A helical minibinder against a phasin domain protein

The binder covers a helical stretch in the second half of its target, a phasin domain-containing protein from Hyphomicrobiales. This surface mixes exposed hydrophobic side chains with polar ones and is interrupted by a short loop.

Target: MADAKNNDPFGLGNAQAMMGMDPAKMTETFRAMTQKSMEQSKEAYGRMRSAADEATKALESTMENAHQGSLQLSKKALDAMRANADLGFQHLDAMMGAKSFSEVIEMQTTYLRQQAELNTTQAKEIQTLTQSVAQEMMKPGKEAFEKASKQASK

Starting binder, 82 residues in three helices: STERIAERAKADYREAAEILREELGPDNPRVPGLEESILTQGAGHLLFAFARLMDDPEEVAELARELERVKEEVLEEFAESR

Backbone model:
């Protein structure tokens, strides 16, 4: 039993041993769990940024000058994805420095408000750009129609 | 307790959903997707932070279940009010 107490490699299911852990050992245990979760979150944000970069590159390689409006809309949407990922990473990084439950709760409240505000700004900007692009796409056809009407009247 | 943390998160989720609906309009087709995305990210971030500070891995697992529950409750609440 004495050797088993010092060599319990699993520490599982022994609530008394876990209660008796010194704070540094508990911190190390939660650090390992947090690191896996942080790595998964960083991978998700990294995939989002990589997808945005690759989508932008693909759009640019397949677009003609007549599709500049579609490129602008697509780049705006991908820039929004990057901004969302950056805010999320900055918030996760800040939380790794939090020392108390109260700090975590306040950082979470601030983050959710900031994220919601960012998303509403992004949605409004995309809506405005969509409207502007639609107007610019109609402009060449309107000018061509006016020229044709003038020619016909000669 | 995990229950108290989850109830505070639920209030924050409501506030975020209300910001989206107030600024974009409750019938804006982007709102449901934004609500789900923000609440999912918020739940994940909160779980990561508390996993670092909590001293019992089973409490972390319970928090994860509670955060998913309150996220779904808020999403259903706003879906019904649309």
């Amino acid at each position: 039993m004495a050797d088993a107490k010092n060599n319990d490699p699993f520490g599982l299911g022994n609530a008394q041993a876990m209660m008796g852990m010194d704070p540094a050992k508990m911190t190390e245990t939660f650090r390992a769990m947090t690191q896996k979760s942080m790595e998964q979150s960083k991978e998700a944000y990294g995939r989002m940024r990589s997808a945005a970069d690759e989508a932008t590159k693909a759009l640019e390689s397949t677009m003609e000058n007549a599709h500049q409006g579609s490129l602008q809309l697509s780049k705006k949407a991908l820039d929004a994805m990057r901004a969302n990922a950056d805010l999320g990473f900055q918030h996760l990084d800040a939380m790794m420095g939090a020392k108390s439950f109260s700090e975590v709760i306040e950082m979470q409240t601030t983050y959710l408000r900031q994220q919601a505000e960012l998303n509403t700004t992004q949605a409004k900007e995309i809506q405005t750009l969509t409207q502007s692009v639609a107007q610019e796409m109609m402009k060449p056809g309107k000018e061509a129609f006016e020229k044709a009407s003038k020619q016909a009247s000669k | 307790s995990t229950e108290r943390i989850a109830e505070r998160a639920k209030a924050d989720y409501r506030e975020a959903a209300e910001i989206l609906r107030e600024e974009l309009g409750p019938d804006n087709p982007r709102v449901p997707g934004l609500e789900e995305s923000i609440l999912t990210q918020g739940a994940g971030h909160l779980l990561f932070a508390f996993a670092r500070l909590m001293d019992d891995p089973e409490e972390v697992a319970e928090l994860a279940r509670e955060l998913e529950r309150v996220k779904e409750e808020v999403l259903e609440e706003f879906a019904e009010s649309r």

All structures here are computed, and the effects on binding are inferred from those models rather than measured. Each variant is built on the running best and compared with it, and its changes are dropped unless noted.

1. R to M at position 52 is predicted to hurt binding. From the binder's second helix, the arginine hydrogen-bonds to the backbone of target M95, M96 and A98, where a helix ends. Methionine cannot donate such bonds, which may be why the variant finds no reliable placement.

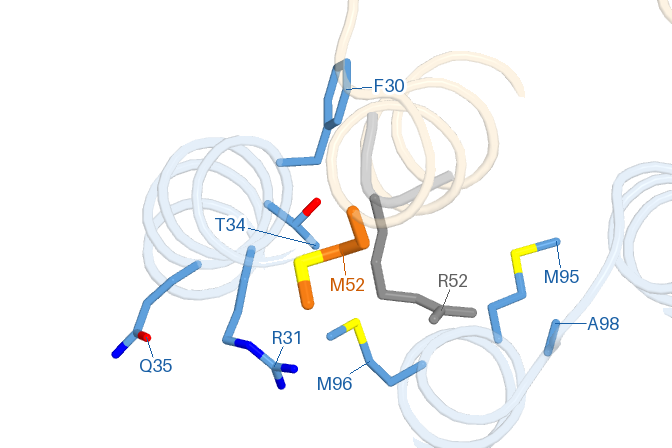
R to M at 52, overlaid on the earlier pose near target M95, M96 and A98, with the old side chain gray, the new orange and the target blue. Dashes in these pictures mark polar contacts in a single prediction; the discussion ignores those that don't recur across predictions.

2. A to L at position 51, R to H at 52 and D to E at 55 reduce predicted binding. The docking becomes uncertain. Binder A51 only grazes target F30 and T34, and D55 has no steady partner. Histidine probably cannot match arginine's reach to the backbone, though the changes are not separated.

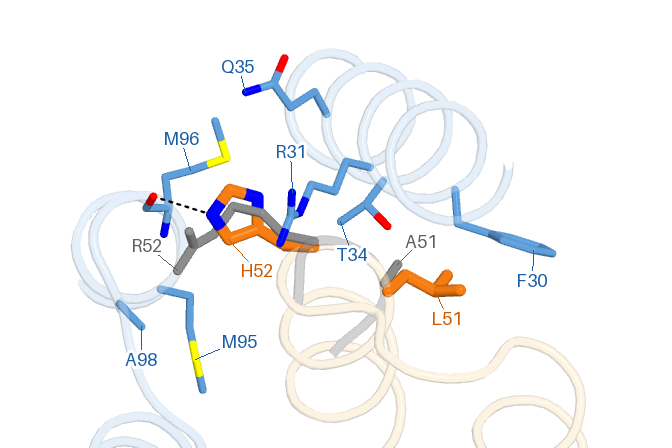
R to H at 52 and A to L at 51, near target F30, T34, M95 and M96.

3. For R to Y at position 30 with A to K at 49, the computed verdict is greatly reduced binding. Again no dependable complex emerges. Binder R30 merely brushes target A123, whereas A49 nestles against target M95 and V104. A long, charged lysine seems ill suited there, but the tyrosine may contribute.

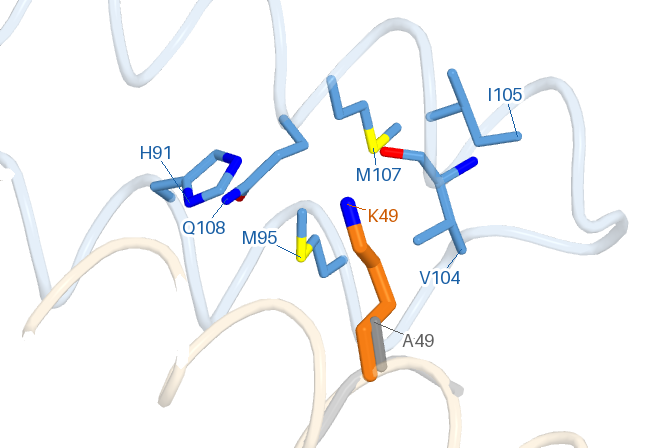
A to K at 49, overlaid on the earlier pose near target M95 and V104.

4. With Q to W at position 41, predicted binding holds steady. The glutamine's hydrogen bonds to target Y45 and Y111 give way to ring contacts with target G88, F89 and Y111. Binder H45 also gains target M95 and a bond to the G88 backbone. Gains and losses apparently cancel.

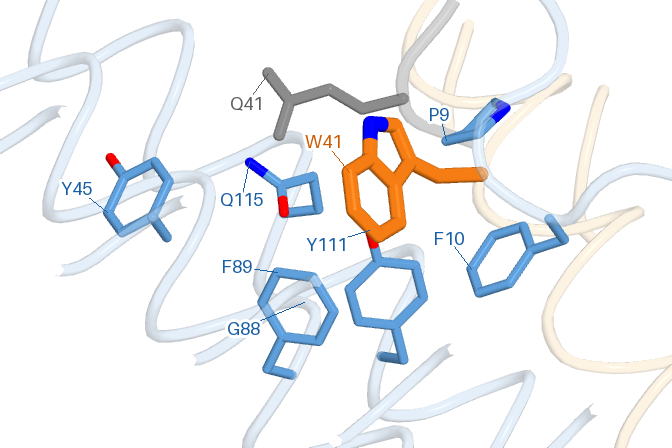
Q to W at 41, with target Y45, G88, F89 and Y111.

5. R to M at position 30 seems to help predicted binding greatly. Where arginine skims target A123, methionine lies against both A123 and Q127, and binder N28 gains a hydrogen bond to Q127. A flexible, uncharged chain plausibly settles better on this edge, outweighing lost contacts from binder Q41 to target Y45 and binder V60 to target F30. This becomes the running best.

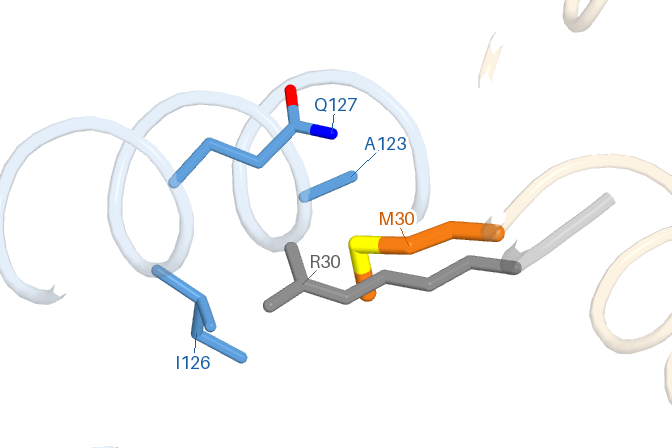
R to M at 30, with target A123, I126 and Q127.

6. V in place of L at position 34 sharply reduces predicted binding. Both side chains touch target N119, so the contacts do not explain the loss. Valine is shorter and less favorable in helices, which could unsettle the binder's second helix.

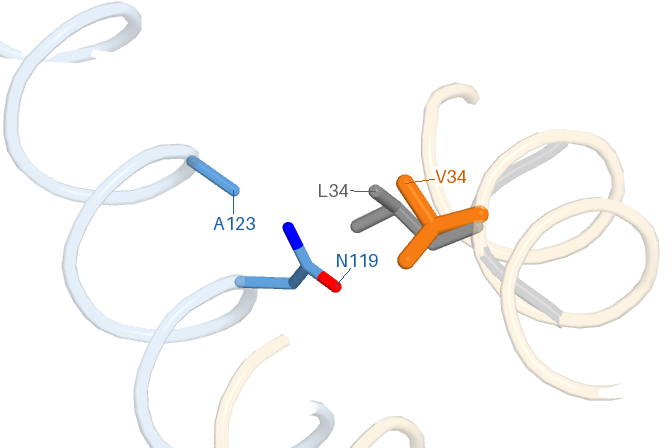
L to V at 34, with target N119 and A123.

7. The prediction for G to N at position 42 with L to F at 46 is much weaker binding. The glycine's backbone hydrogen bond to target Q108 disappears. Asparagine instead presses against target Q108 and L112, while phenylalanine keeps Q108 and adds I105. The binder shifts, and its H45 loses a hydrogen bond to target H91, suggesting too much bulk at a close approach.

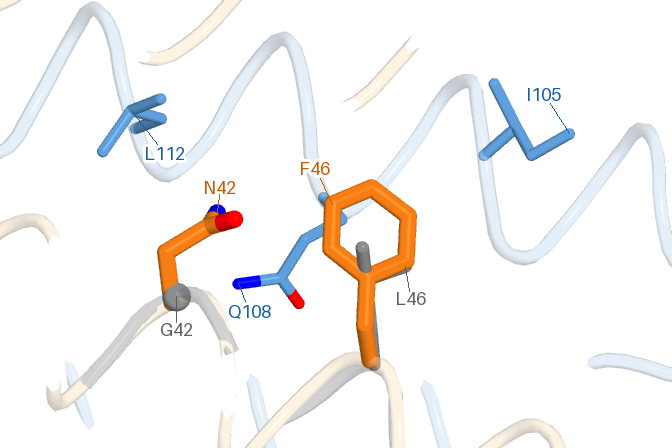
G to N at 42 and L to F at 46, near target I105, Q108 and L112, with the old binder overlaid on the new pose.

8. With R to K at position 8 and I to Q at 38, modelled binding weakens greatly. Lysine retains target I105 but loses arginine's salt bridge to E106 and hydrogen bond to T109. Glutamine retains target Q115 but gives up isoleucine's contacts with A116 and N119. The binder shifts, and either loss could be responsible.

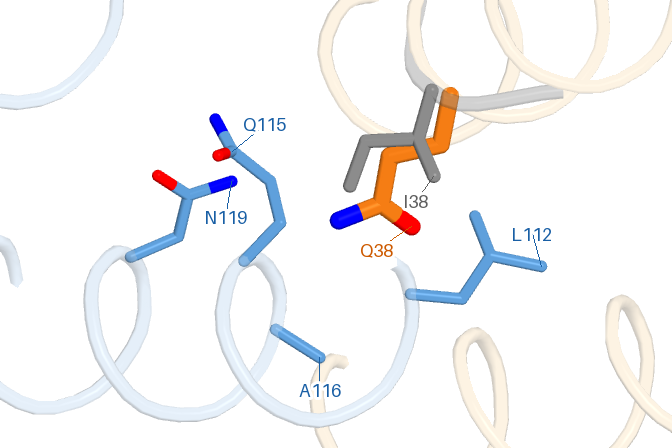
I to Q at 38, near target Q115, A116 and N119, with the old binder overlaid on the new pose.

9. I to V at position 19, A to L at 43 and L to I at 53 look harmful to predicted binding. The shorter valine keeps target A116 but loses R113. Position 43 loses its faint touch on target Q108, while 53 still meets F101. The bond from binder H45 to target H91 also goes, leaving no single culprit.

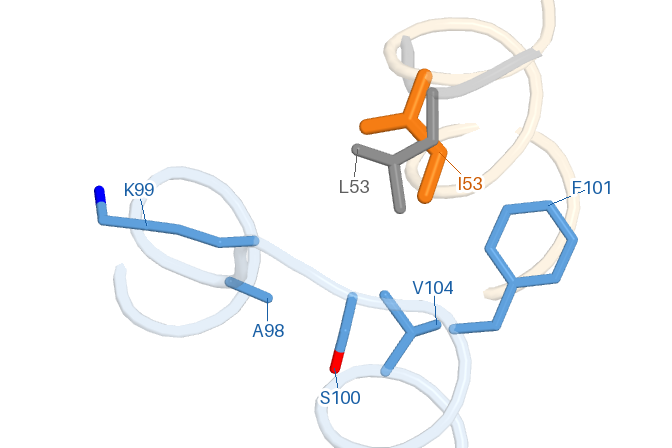
L to I at 53, with target K99, S100 and F101.

10. L to K at position 20, L to Y at 34 and A to M at 43 greatly reduce predicted binding. The complex has no settled arrangement. Binder L20 lies close to target A116, N119 and T120, L34 rests against N119, and A43 skirts Q108. Added charge or bulk might disturb this seam or the binder's own fold.

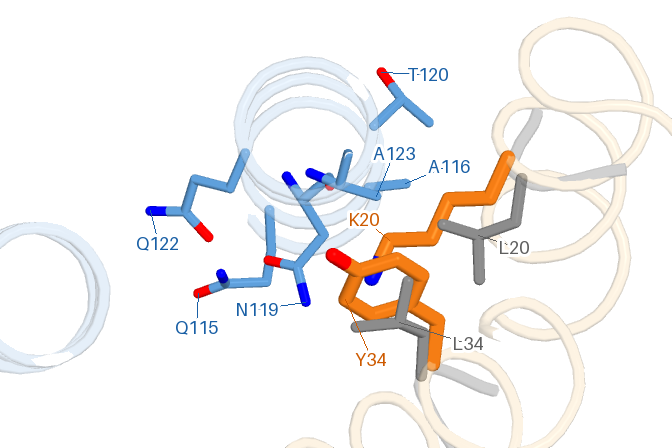
L to K at 20 and L to Y at 34, overlaid on the earlier pose near target A116, N119 and T120.

11. For E to D at position 15 with A to G at 49, the computed verdict is improved binding. Both residues withdraw: 15 loses its marginal contact with target R113, and 49 now only grazes target M95 and V104. Meanwhile binder F48 gains target M95 and binder L53 gains K99. Removing a methyl may let these neighbors settle closer, though neither change is isolated. Both enter the running best.

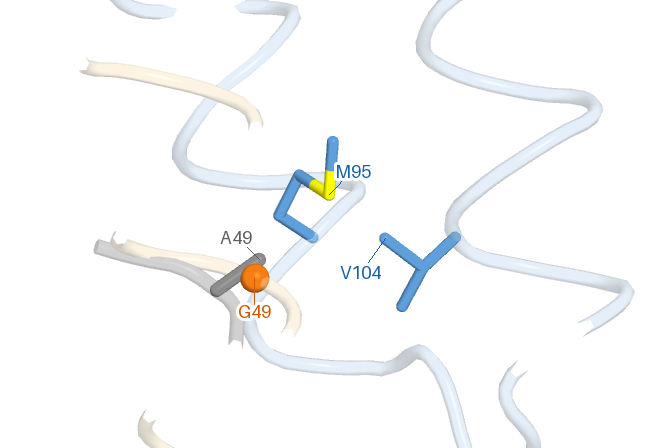
A to G at 49, with target M95 and V104.

12. With D to E at position 12, A to F at 43 and L to I at 53, predicted binding falls steeply. Glutamate keeps the hydrogen bond to target T109 but loses L112, and binder R8 loses its bonds to target E106 and T109. Phenylalanine still just brushes target Q108, and isoleucine gives up K99. The longer acid may disrupt its arginine neighbor, but the blame could be shared.

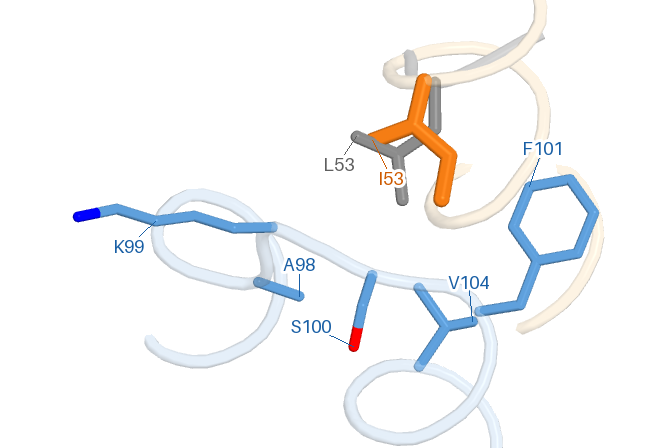
L to I at 53, near target K99, S100 and F101.

13. N to D at position 28, G to A at 49 and R to M at 52 are predicted to hurt binding badly. Position 28 loses its light contact with target Q127, while alanine regains M95 and V104. Methionine touches target M96 but forfeits the backbone hydrogen bonds. That loss is the likeliest cause, since the same change alone fares poorly in the first variant.

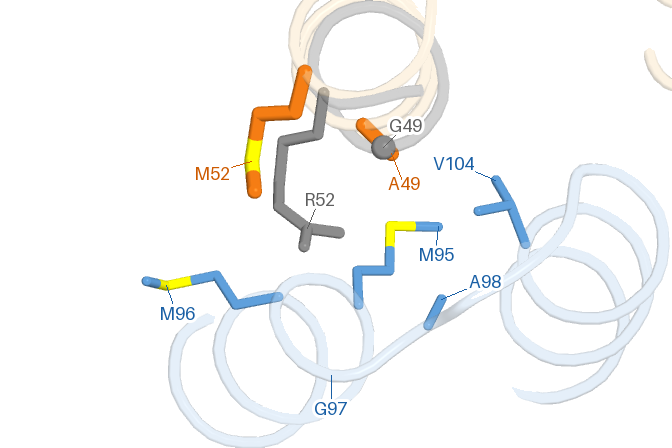
R to M at 52 and G to A at 49, with target M95, M96, A98 and V104.

14. E to A at position 18, F to L at 50 and E to D at 72 enhance predicted binding. Only position 50 touches the target: leucine keeps F101 and V104 but releases I105. Binder I5 gains target F101, while binder F48 loses M95. The smaller side chain may fit this hydrophobic patch better, although the other changes could act indirectly. All three join the running best.

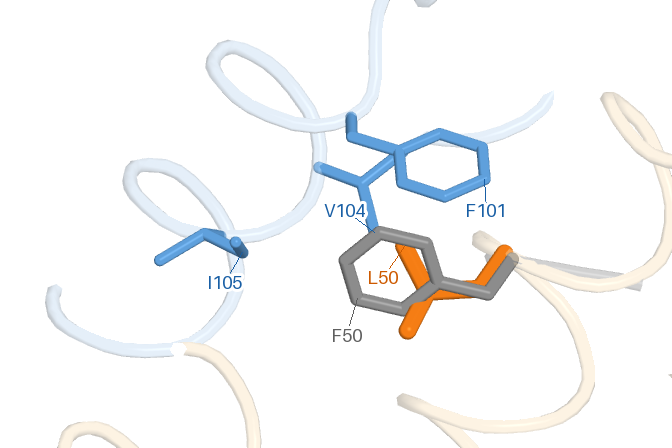
F to L at 50, with target F101, V104 and I105.

15. The prediction for L to R at position 46 with L to E at 53 is far weaker binding. The leucines cover target Q108 and the K99 to F101 stretch, respectively. With charges in their place the binder has no convincing position, presumably because burying charge there is costly.

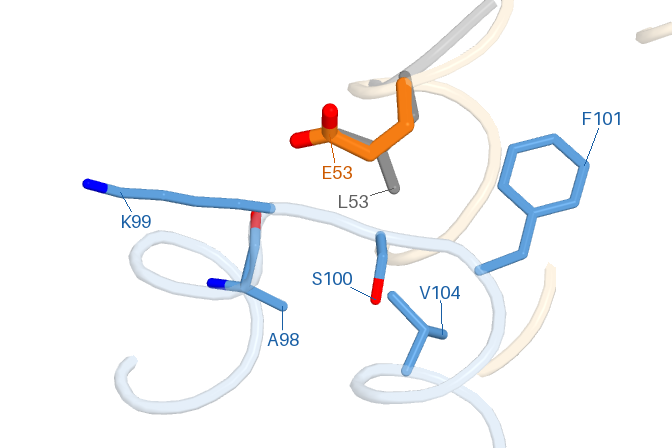
L to E at 53, overlaid on the earlier pose near target K99, S100 and F101.

16. With E to R at position 3, G to A at 44 and M to S at 54, predicted binding stays about level. Positions 3 and 44 have no steady target partner before or after. Serine nearly lets go of target F101, but binder E59 now reaches it, perhaps compensating.

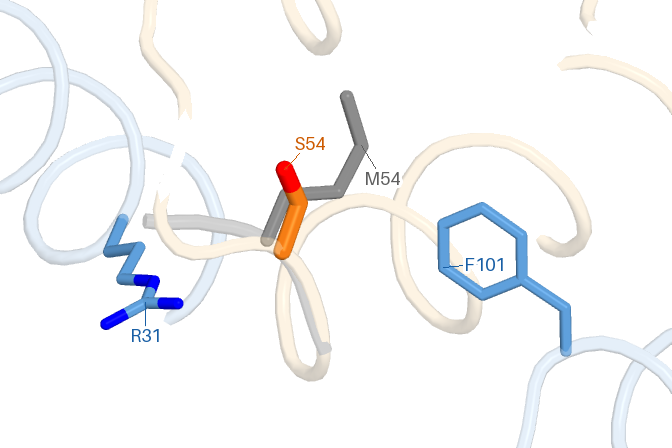
M to S at 54, near target R31 and F101, with the old binder overlaid on the new pose.

17. L to W at position 50 is predicted to hurt binding. Tryptophan keeps target F101 but exchanges V104 for I105, and binder I5 loses F101. Despite new contacts from binder I38 and F48, the large ring seems to fit less well than leucine.

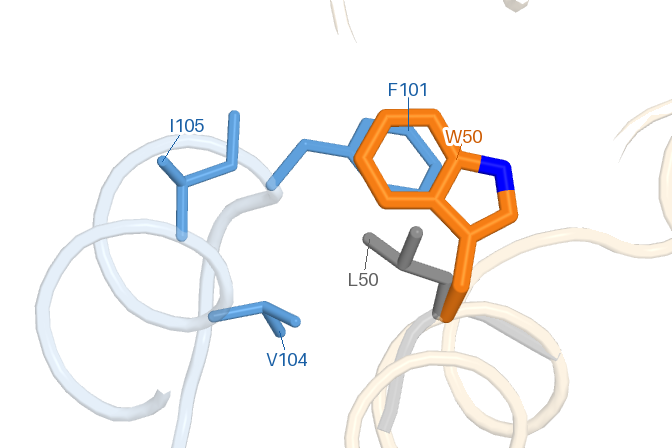
L to W at 50, with target F101, V104 and I105.

The overall best is variant 14, with a confidently modelled interface and far better predicted binding than the start. It carries D15, A18, M30, G49, L50 and D72.

Final binder: STERIAERAKADYRDAAAILREELGPDNPMVPGLEESILTQGAGHLLFGLARLMDDPEEVAELARELERVKDEVLEEFAESR

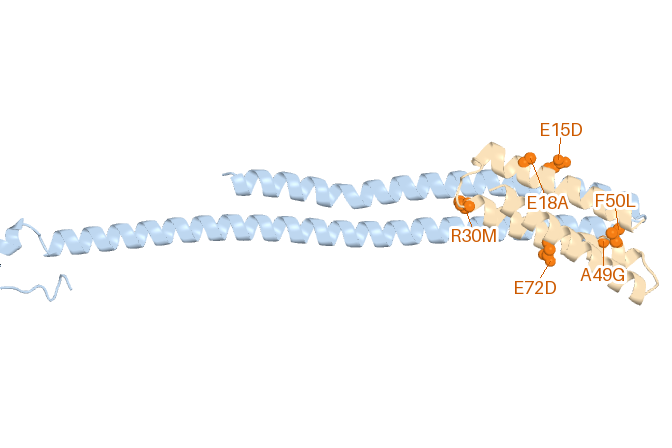
The final complex, target pale blue and binder pale orange, with side chains that differ from the start as orange spheres.

The predictions favor a closely fitted hydrophobic strip held by polar anchors. The best-supported choices in the binder are R52, bonding to the target backbone at M95, M96 and A98, methionine at 30 against target A123 and Q127, and leucine at 34 against target N119. Around target F101 and V104, leucine at binder 50 is preferred to tryptophan.

Evidence from combined changes also favors keeping binder R8 and D12 beside target E106 and T109, aliphatic side chains at binder 19, 38, 46 and 53, and small residues at binder 42, 43 and 49. Binder 41 tolerates either glutamine or tryptophan. The models argue against removing the anchors, burying charge in the strip, or adding bulk where the helices pass closest.